Engineer: The target is the 23S rRNA-intervening sequence protein, possibly just one domain of it: MKAGGQTMEIRKVSNNFHGTKFFPKRPVRSFRDLEVYQKTSQASSDVMRKITPKITGKYPMTDKMSQCLLTIPNLIAEAHSRRFEDEKAGLKLLDESMAECNKMVVYLEQVRDIYGGEVDRGVCEELIKTYIYSREKIFRLYKSWKRFQEEHERNAGRIREVK

The starting design is a helical minibinder of 79 residues: SLSSATRARIEYLTFYLRSALRWYRDAQEAAAASGASDDDEEELEDLRLDIASVKAALYEYTGGDSEFIERVIEEFRAQ

In silico complex, binder last:
């Protein structure tokens, strides 16, 4: 019996392992592990369940608010999915998600102040805090990804300079 | 044989992993020297997630080469 690297025997076994082509490319749900994804997804559900049903047909911005709240977790997930393939696209998508969080704060403040008799004011306040917090956490991701981009660019310039 | 695009992506991700490991070590040392704050713990957690994400990407691009990834980490720790 030969323990060291007998390739012909391995090739026969490899043919029997053609099923390995179906190994998952993404073994973990990496964007699902992001706190900002989890919090903004939950906040979207809370707004759609607890706020929008009570103000549909009353608050003129209800449709835009609904589009905004659904867009935020999508932007975060896409940014994460593209971060290693296209760093600039990833950063731009994070920046857009921060802007959308700010818009949700404005919508929820308006709903709280105009329709406080129709909606639970405490739920609005909690959701406002969640979108403010989420924006700050997205900004931390943005700074971290930007730091690496800058380090990578410095390294590329250093390699060219040495040559 | 790997395409030049795949090889370049592996090199990029390996550089990322080394950078993140260095920043994690530096953050650990800074936290130990000054007493760990909530901000220090958040930075360490952010870097742990980064390291996990880049390892997962390397695993995908290398076709499951865990030995390569472990070797990069071991080489970093030995310096």
């Amino acid at each position: 019996m030969k323990a060291g690297g007998q390739t012909m025997e391995i090739r026969k076994v490899s043919n029997n392992f053609h099923g390995t082509k179906f190994f998952p490319k993404r073994p973990v749900r990496s964007f699902r592990d992001l706190e900002v994804y989890q919090k903004t997804s939950q906040a979207s559900s809370d707004v759609m369940r607890k706020i929008t049903p009570k103000i549909t047909g009353k608050y003129p911005m209800t449709d835009k608010m609904s589009q905004c709240l659904l867009t935020i977790p999508n932007l975060i997930a896409e940014a994460h999915s593209r971060r290693f393939e296209d760093e600039k696209a990833g950063l731009k998508l994070l920046d857009e998600s921060m802007a959308e969080c700010n818009k949700m704060v404005v919508y929820l403040e308006q709903v709280r102040d105009i329709y406080g008799g129709e909606v639970d004011r405490g739920v609005c306040e909690e959701l406002i805090k969640t979108y403010i917090y989420s924006r700050e956490k997205i900004f931390r991701l943005y700074k971290s990804w930007k730091r690496f981009q800058e380090e990578h660019e410095r390294n590329a310039g250093r390699i060219r300079e040495v040559k | 044989s790997l395409s030049s695009a795949t090889r370049a992506r592996i090199e990029y991700l390996t550089f990322y992993l080394r950078s993140a490991l260095r920043w994690y070590r530096d953050a650990q040392e800074a936290a130990a020297a000054s007493g760990a704050s909530d901000d220090d713990e958040e930075e360490l957690e952010d870097l742990r997630l980064d390291i996990a994400s880049v390892k997962a990407a390397l695993y995908e691009y290398t076709g499951g080469d865990s030995e390569f990834i472990e070797r990069v980490i071991e080489e970093f720790r030995a310096q």

How does it sit?

Analyst: Every structure and binding outcome here is a computed prediction, not an assay result. The binder's first helix lays Tyr12, Phe15, Tyr16 and Trp23 across a target surface that includes Phe84, Phe148 and His152. Its second helix pairs Glu42, Glu43, Asp46 and Asp50 with the target's Lys137, Arg140, Arg147 and Arg83. Residues numbered 80 or above always belong to the target, and lower ones are the binder's unless I say otherwise.

Engineer: Should I prioritize L13Y/F15T/Y16W when choosing which binders to make?

Analyst: No, predicted binding falls sharply. Phe15 lies against the target's Phe148, Glu151, His152 and Asn155, whereas the small threonine reaches only Phe148. Tyr13 and Trp16 both give up Phe84 and lean against Arg83 as the binder shifts. Poorer coverage of the target's rings may be the cost. The start remains our working design.

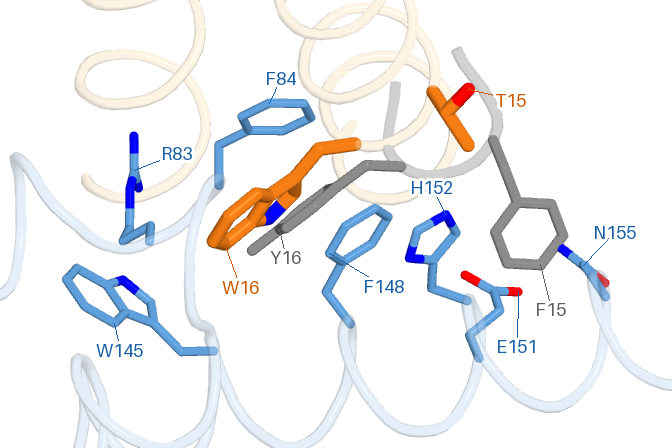
Y16W and F15T near the target's Phe84, Phe148 and His152, with old side chains gray, new ones orange and target residues blue. These views use one predicted model apiece and draw its polar contacts as dashes; the discussion ignores those that don't recur across predictions.

Engineer: Tell me what Y16H/D50E/Y59W does to affinity.

Analyst: It raises predicted affinity greatly. His16 keeps tyrosine's contacts with Phe84 and Phe148 but trades a hydrogen bond to Arg83 for one to His152. Glu50, a carbon longer than aspartate, retains the Arg83 salt bridge and also touches Phe148. Trp59 meets the target's Arg26, where tyrosine has no lasting partner. Any of them could contribute, and all three enter the working design.

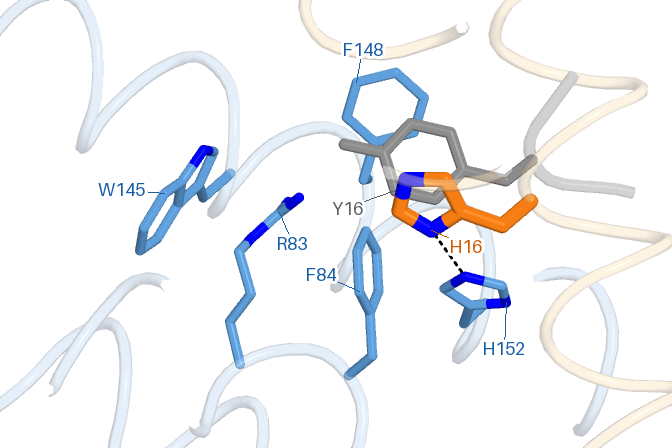
Y16H beside the target's Arg83, Phe84, Phe148 and His152.

Engineer: Does H16Y/S19I/W59Y make the binder stick better?

Analyst: No, predicted binding is much worse. Tyr16 returns to Arg83 and abandons His152, while Tyr59 only grazes the target loop around Arg26. Ile19 adds a contact with Glu151, but that apparently does not compensate.

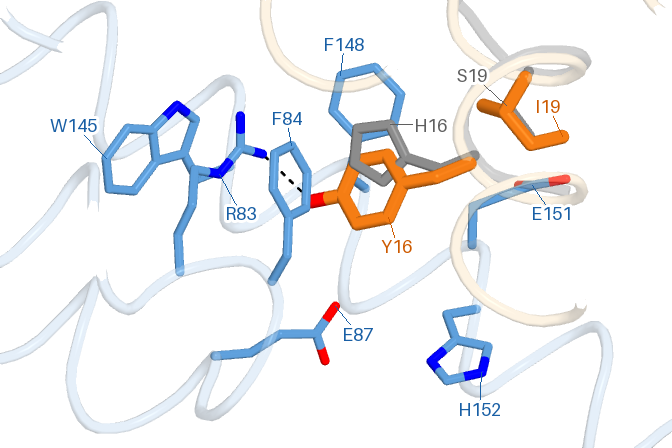
H16Y and S19I with the target's Arg83, Phe148, Glu151 and His152.

Engineer: Is R9K/H16Y/W59Y a poorer binder than the working design?

Analyst: Yes, it is predicted to be poorer. Lys9 preserves arginine's hydrogen bond to the Phe84 backbone, so suspicion falls on the two tyrosines. The links to the target's His152 and Arg26 go again, and Glu50 slips off Phe148.

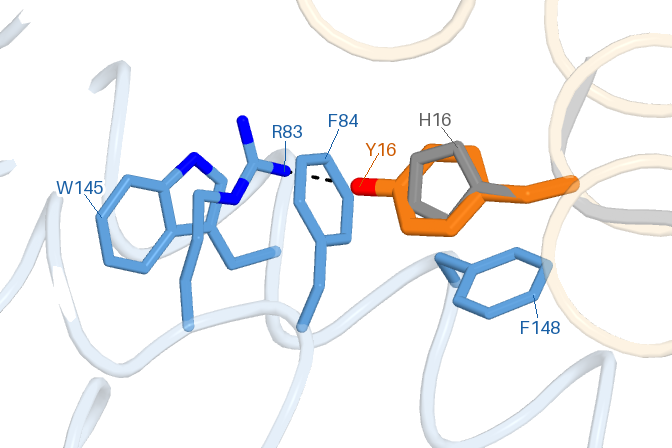
H16Y near the target's Arg83, Phe84 and Phe148, with the old binder superimposed on the new pose.

Engineer: Should I prioritize L49I/E50R/A57V?

Analyst: No, expected binding drops steeply, and the placement is too uncertain to read new contacts from. Arginine replaces the acid that pairs with Arg83, so repulsion is plausible. Valine also adds bulk where Ala57 meets Phe84, and I cannot separate these effects from the change at 49.

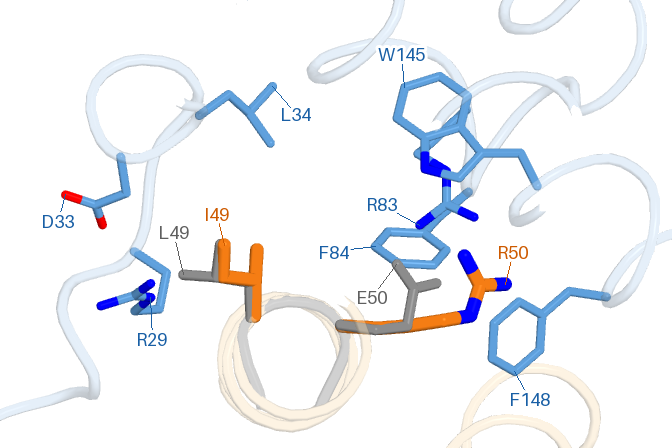
E50R and L49I near the target's Leu34, Arg83 and Phe148, with the variant superimposed on the earlier pose.

Engineer: What does Y12F/I51E/E60Q do to affinity?

Analyst: It leaves predicted affinity about the same. Phe12 loses the hydrogen bond to Glu87 but keeps its ring against Phe84, Glu87 and His152. Gln60 gives up a salt bridge to the target's Arg26, and position 51 has no regular partner either way. Both polar links look dispensable here, though Leu47 settling closer to Phe148 may offset them. The working design stays.

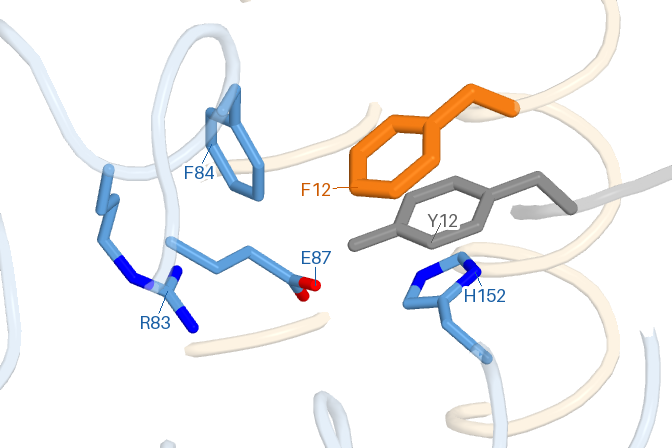
Y12F beside the target's Phe84, Glu87 and His152.

Engineer: Does Y12R/H16R/W59Y improve binding?

Analyst: No, modelled binding is far weaker. Arg12 hydrogen-bonds to His152 but leaves Phe84 and Glu87. Arg16 gains a salt bridge to Glu87, yet loses His152 and brings positive charge close to Arg83. Tyr59 lets go of the target's Arg26. The new ion pair seems a poor exchange for those ring contacts.

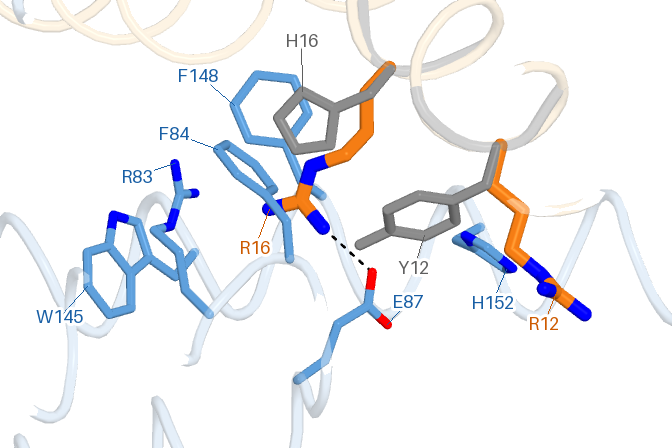
H16R and Y12R near the target's Arg83, Glu87 and His152, with the old binder superimposed on the new pose.

Engineer: Is L49I/E50D/S66R poorer than the working design?

Analyst: Yes, much poorer in the prediction. The local contacts hardly explain it: Asp50 still engages Arg83 and Phe148, position 49 stays marginal, and 66 stays clear of the target. However, the binder shifts and His16 loses His152, which suggests an indirect cost.

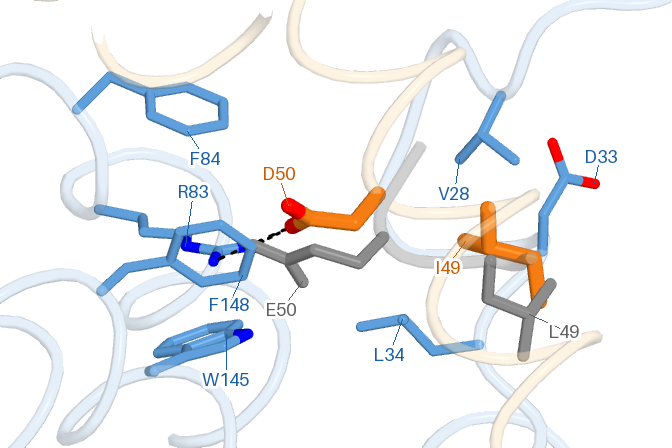
E50D and L49I with the target's Leu34, Arg83 and Phe148.

Engineer: Is Y12K/H16Q/W59D one to prioritize?

Analyst: No, computed binding falls a long way. Lys12 forms a salt bridge with Glu87 but leaves Phe84. Gln16 keeps only Phe148 among histidine's partners, and Asp59 fails to pair with the target's Arg26 despite its opposite charge. Flexible or small polar groups probably cannot cover these surfaces as rings do.

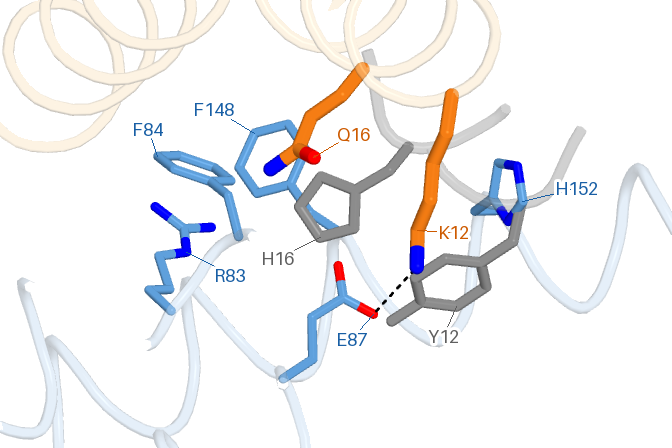
H16Q and Y12K near the target's Phe84, Glu87, Phe148 and His152.

Engineer: Tell me how R9K/L47E/E50P affects affinity.

Analyst: It lowers predicted affinity substantially, despite new salt bridges from Lys9 to Glu85 and from Glu47 to Arg147. Pro50 still touches Phe148 but cannot pair with Arg83, and proline tends to distort a helix. That may be why His16 comes away from both Phe84 and His152.

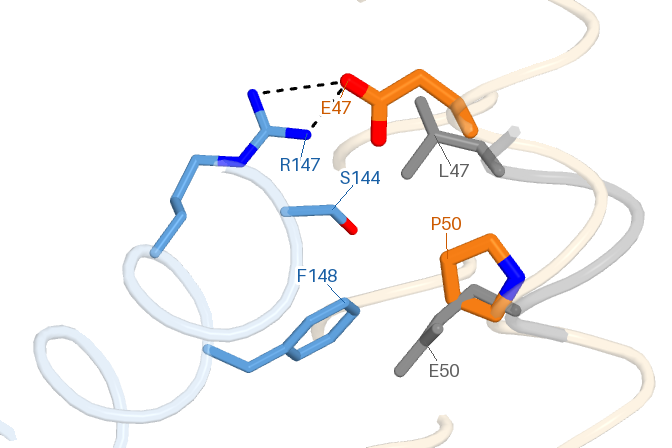
E50P and L47E near the target's Arg147 and Phe148, with the old binder superimposed on the new pose.

Engineer: Does L47I make it stick better?

Analyst: No, predicted binding is much worse from this substitution alone. Leu47 only brushes Phe148, and isoleucine loses even that. The pose moves and His16 parts from His152. Isoleucine branches closer to the backbone, so I infer that it alters how the helices sit, with consequences beyond its own small contact.

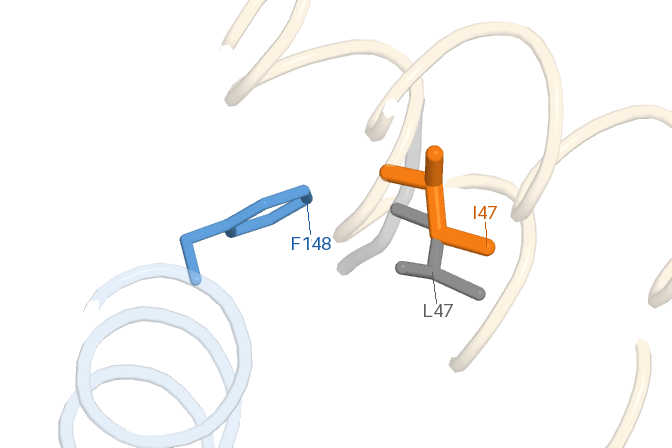
L47I beside the target's Phe148.

Engineer: Is S19W/E42S/W59E a poorer binder than the working design?

Analyst: Yes, it is expected to bind less well. Ser42 replaces salt bridges to Lys137 and Arg140 with a hydrogen bond to Lys137, and Glu59 loses the target's Arg26. Trp19 reaches Glu151 as well as Phe148, but the shifted binder breaks the salt bridges from Arg22 to Glu151 and from Glu43 to Arg147. Those losses likely outweigh the added contacts.

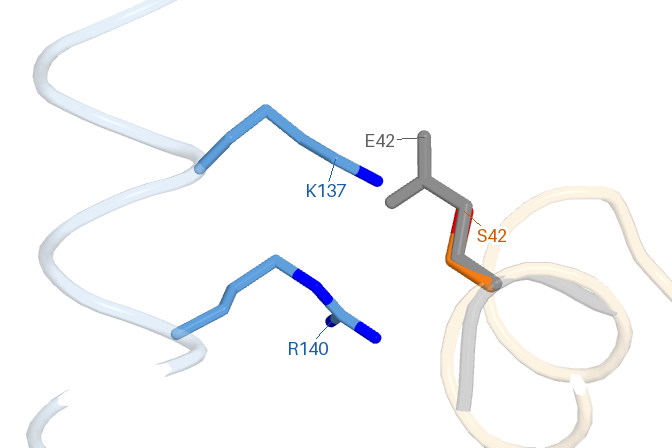
E42S near the target's Lys137 and Arg140, with the old binder superimposed on the new pose.

Engineer: Should E42Q/L49A/E50D be a priority?

Analyst: No, predicted binding declines sharply. Gln42 still touches Lys137 and Arg140 but has no charge for salt bridges, and Ala49 remains peripheral. Asp50 keeps glutamate's partners, yet His16 again loses His152. The shorter acid may hold the binder in a different position, though neither design testing that substitution isolates it.

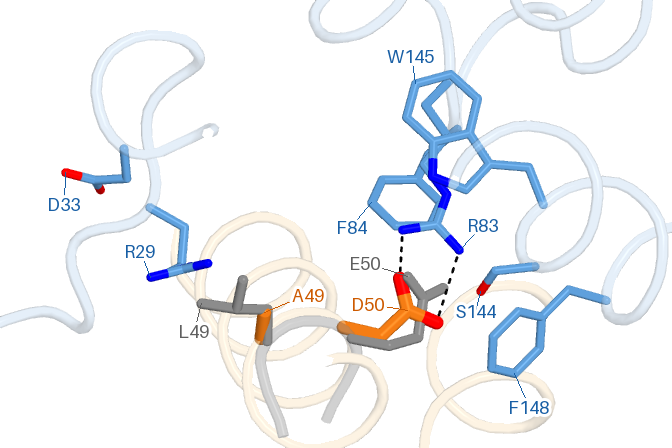
E50D and L49A with the target's Arg29, Arg83 and Phe148.

Engineer: And what does D46L do to affinity?

Analyst: It raises predicted affinity. Asp46 forms a salt bridge with Arg140, whereas leucine rests against that residue, whose long side chain offers nonpolar surface too. Asp39 now pairs with Arg140, Glu42 lies closer along Lys137, and Leu47 firms up against Phe148. The binder seems to gain packing while a neighbor satisfies the charge. D46L joins the working design.

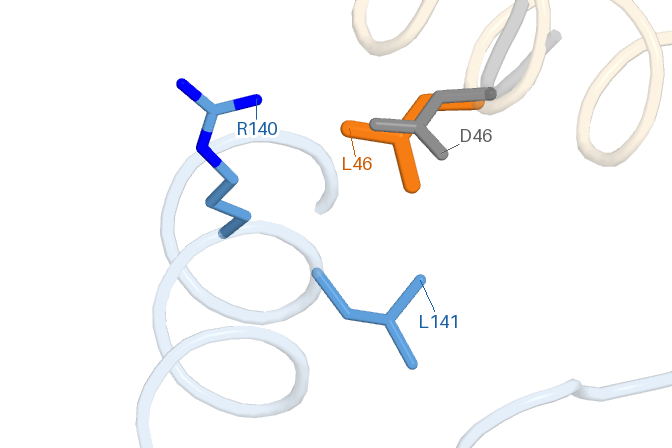
D46L beside the target's Arg140 and Leu141.

Engineer: Does Y12R/H16R/W23R make that design stick better?

Analyst: No, modelled binding is far worse. Arg12 and Arg16 both pair with Glu87, and Arg23 pairs with Glu151. But Arg16 loses His152 and sits near Arg83, while Arg23 puts positive charge beside Arg147 and Arg154, where tryptophan offers a neutral face. Repulsion and the loss of rings probably dominate.

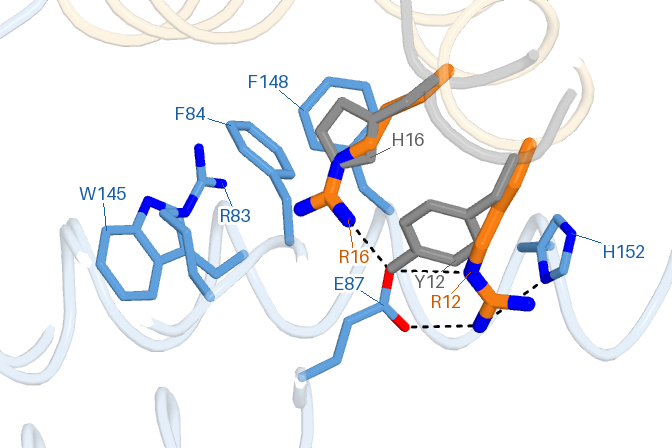
H16R and Y12R among the target's Arg83, Phe84, Glu87 and His152.

Engineer: Is L47I/L49A/A56L poorer than the working design?

Analyst: Yes, far poorer by prediction. Ile47 loses Phe148 and His16 loses His152, as with L47I alone, so that substitution may be enough to explain it. Ala49 has no stable contact, and Leu56 gives up alanine's fit against the target's Pro27, merely skimming Val28 and Ser30 on the same chain.

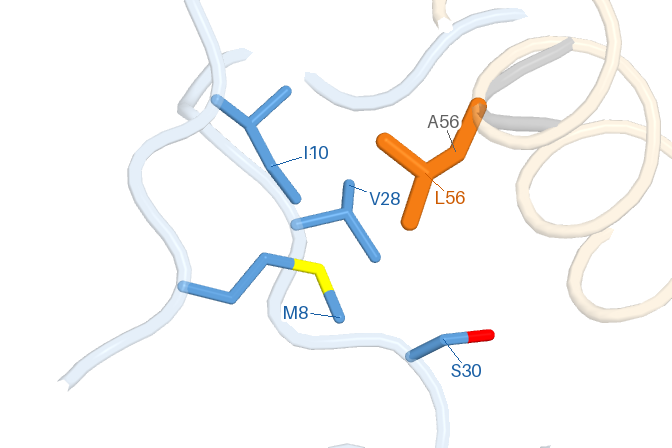
A56L near the target's Val28 and Ser30, with the old binder superimposed on the new pose.

Engineer: Should I prioritize L49F/S53A/E60D?

Analyst: There is no particular reason to, as predicted binding is essentially unchanged. Phe49 reaches the target's Arg29, Asp33, Leu34 and His80, much more than leucine does, and Asp60 gains a salt bridge to the target's Arg26. Ala53 keeps Phe84 but loses serine's hydrogen bond to His80. The changes may cancel, or each may matter little. We keep the working design.

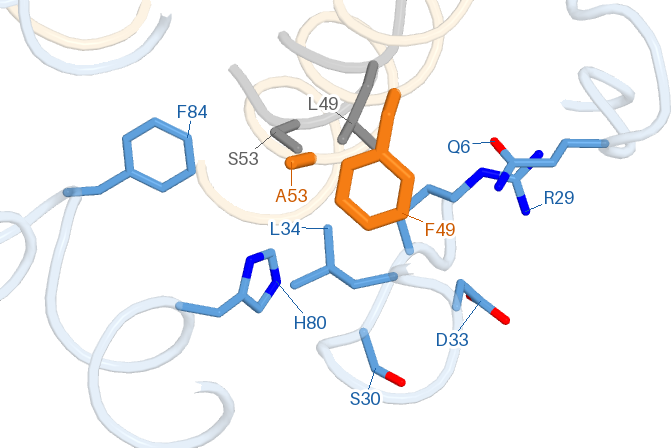
L49F and S53A with the target's Arg29, Asp33, Leu34, His80 and Phe84.

Engineer: Which design comes out best overall?

Analyst: The one carrying Y16H/D46L/D50E/Y59W, with a confidently modelled interface and far better predicted binding than the start: SLSSATRARIEYLTFHLRSALRWYRDAQEAAAASGASDDDEEELELLRLEIASVKAALWEYTGGDSEFIERVIEEFRAQ

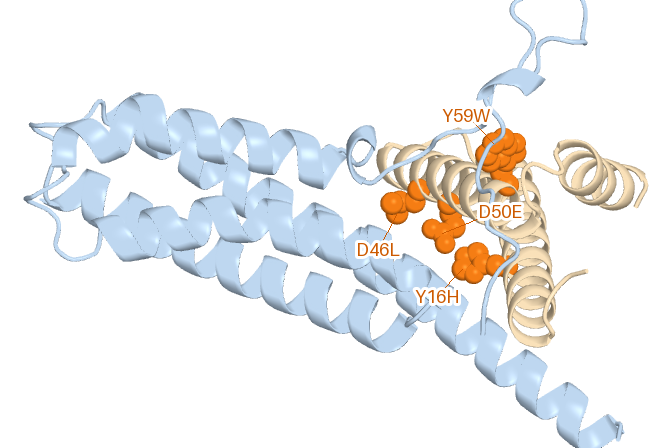
The final complex, with the target pale blue, the binder pale orange and side chains that differ from the start as orange spheres.

Engineer: So what does this target want from a binder?

Analyst: The predictions favor close coverage of the target's Phe84, Phe148 and His152. On the binder's first helix, that means histidine at 16 touching all three, an aromatic at 12, where tyrosine and phenylalanine both appear acceptable, and the rings of Phe15 and Trp23. On the second, they favor glutamate at 50 for Arg83, acids at 39, 42 and 43 for Lys137, Arg140 and Arg147, and tryptophan at 59 against the target's Arg26 and Pro27. Leucine is preferred to aspartate at 46 and to isoleucine at 47, and only those two preferences rest on single substitutions.

They argue against arginines beside the target's own positive charges, proline at 50, and exchanging rings for salt bridges. They also disfavor changes that pull His16 away from His152, which even a conservative substitution on the other helix can do.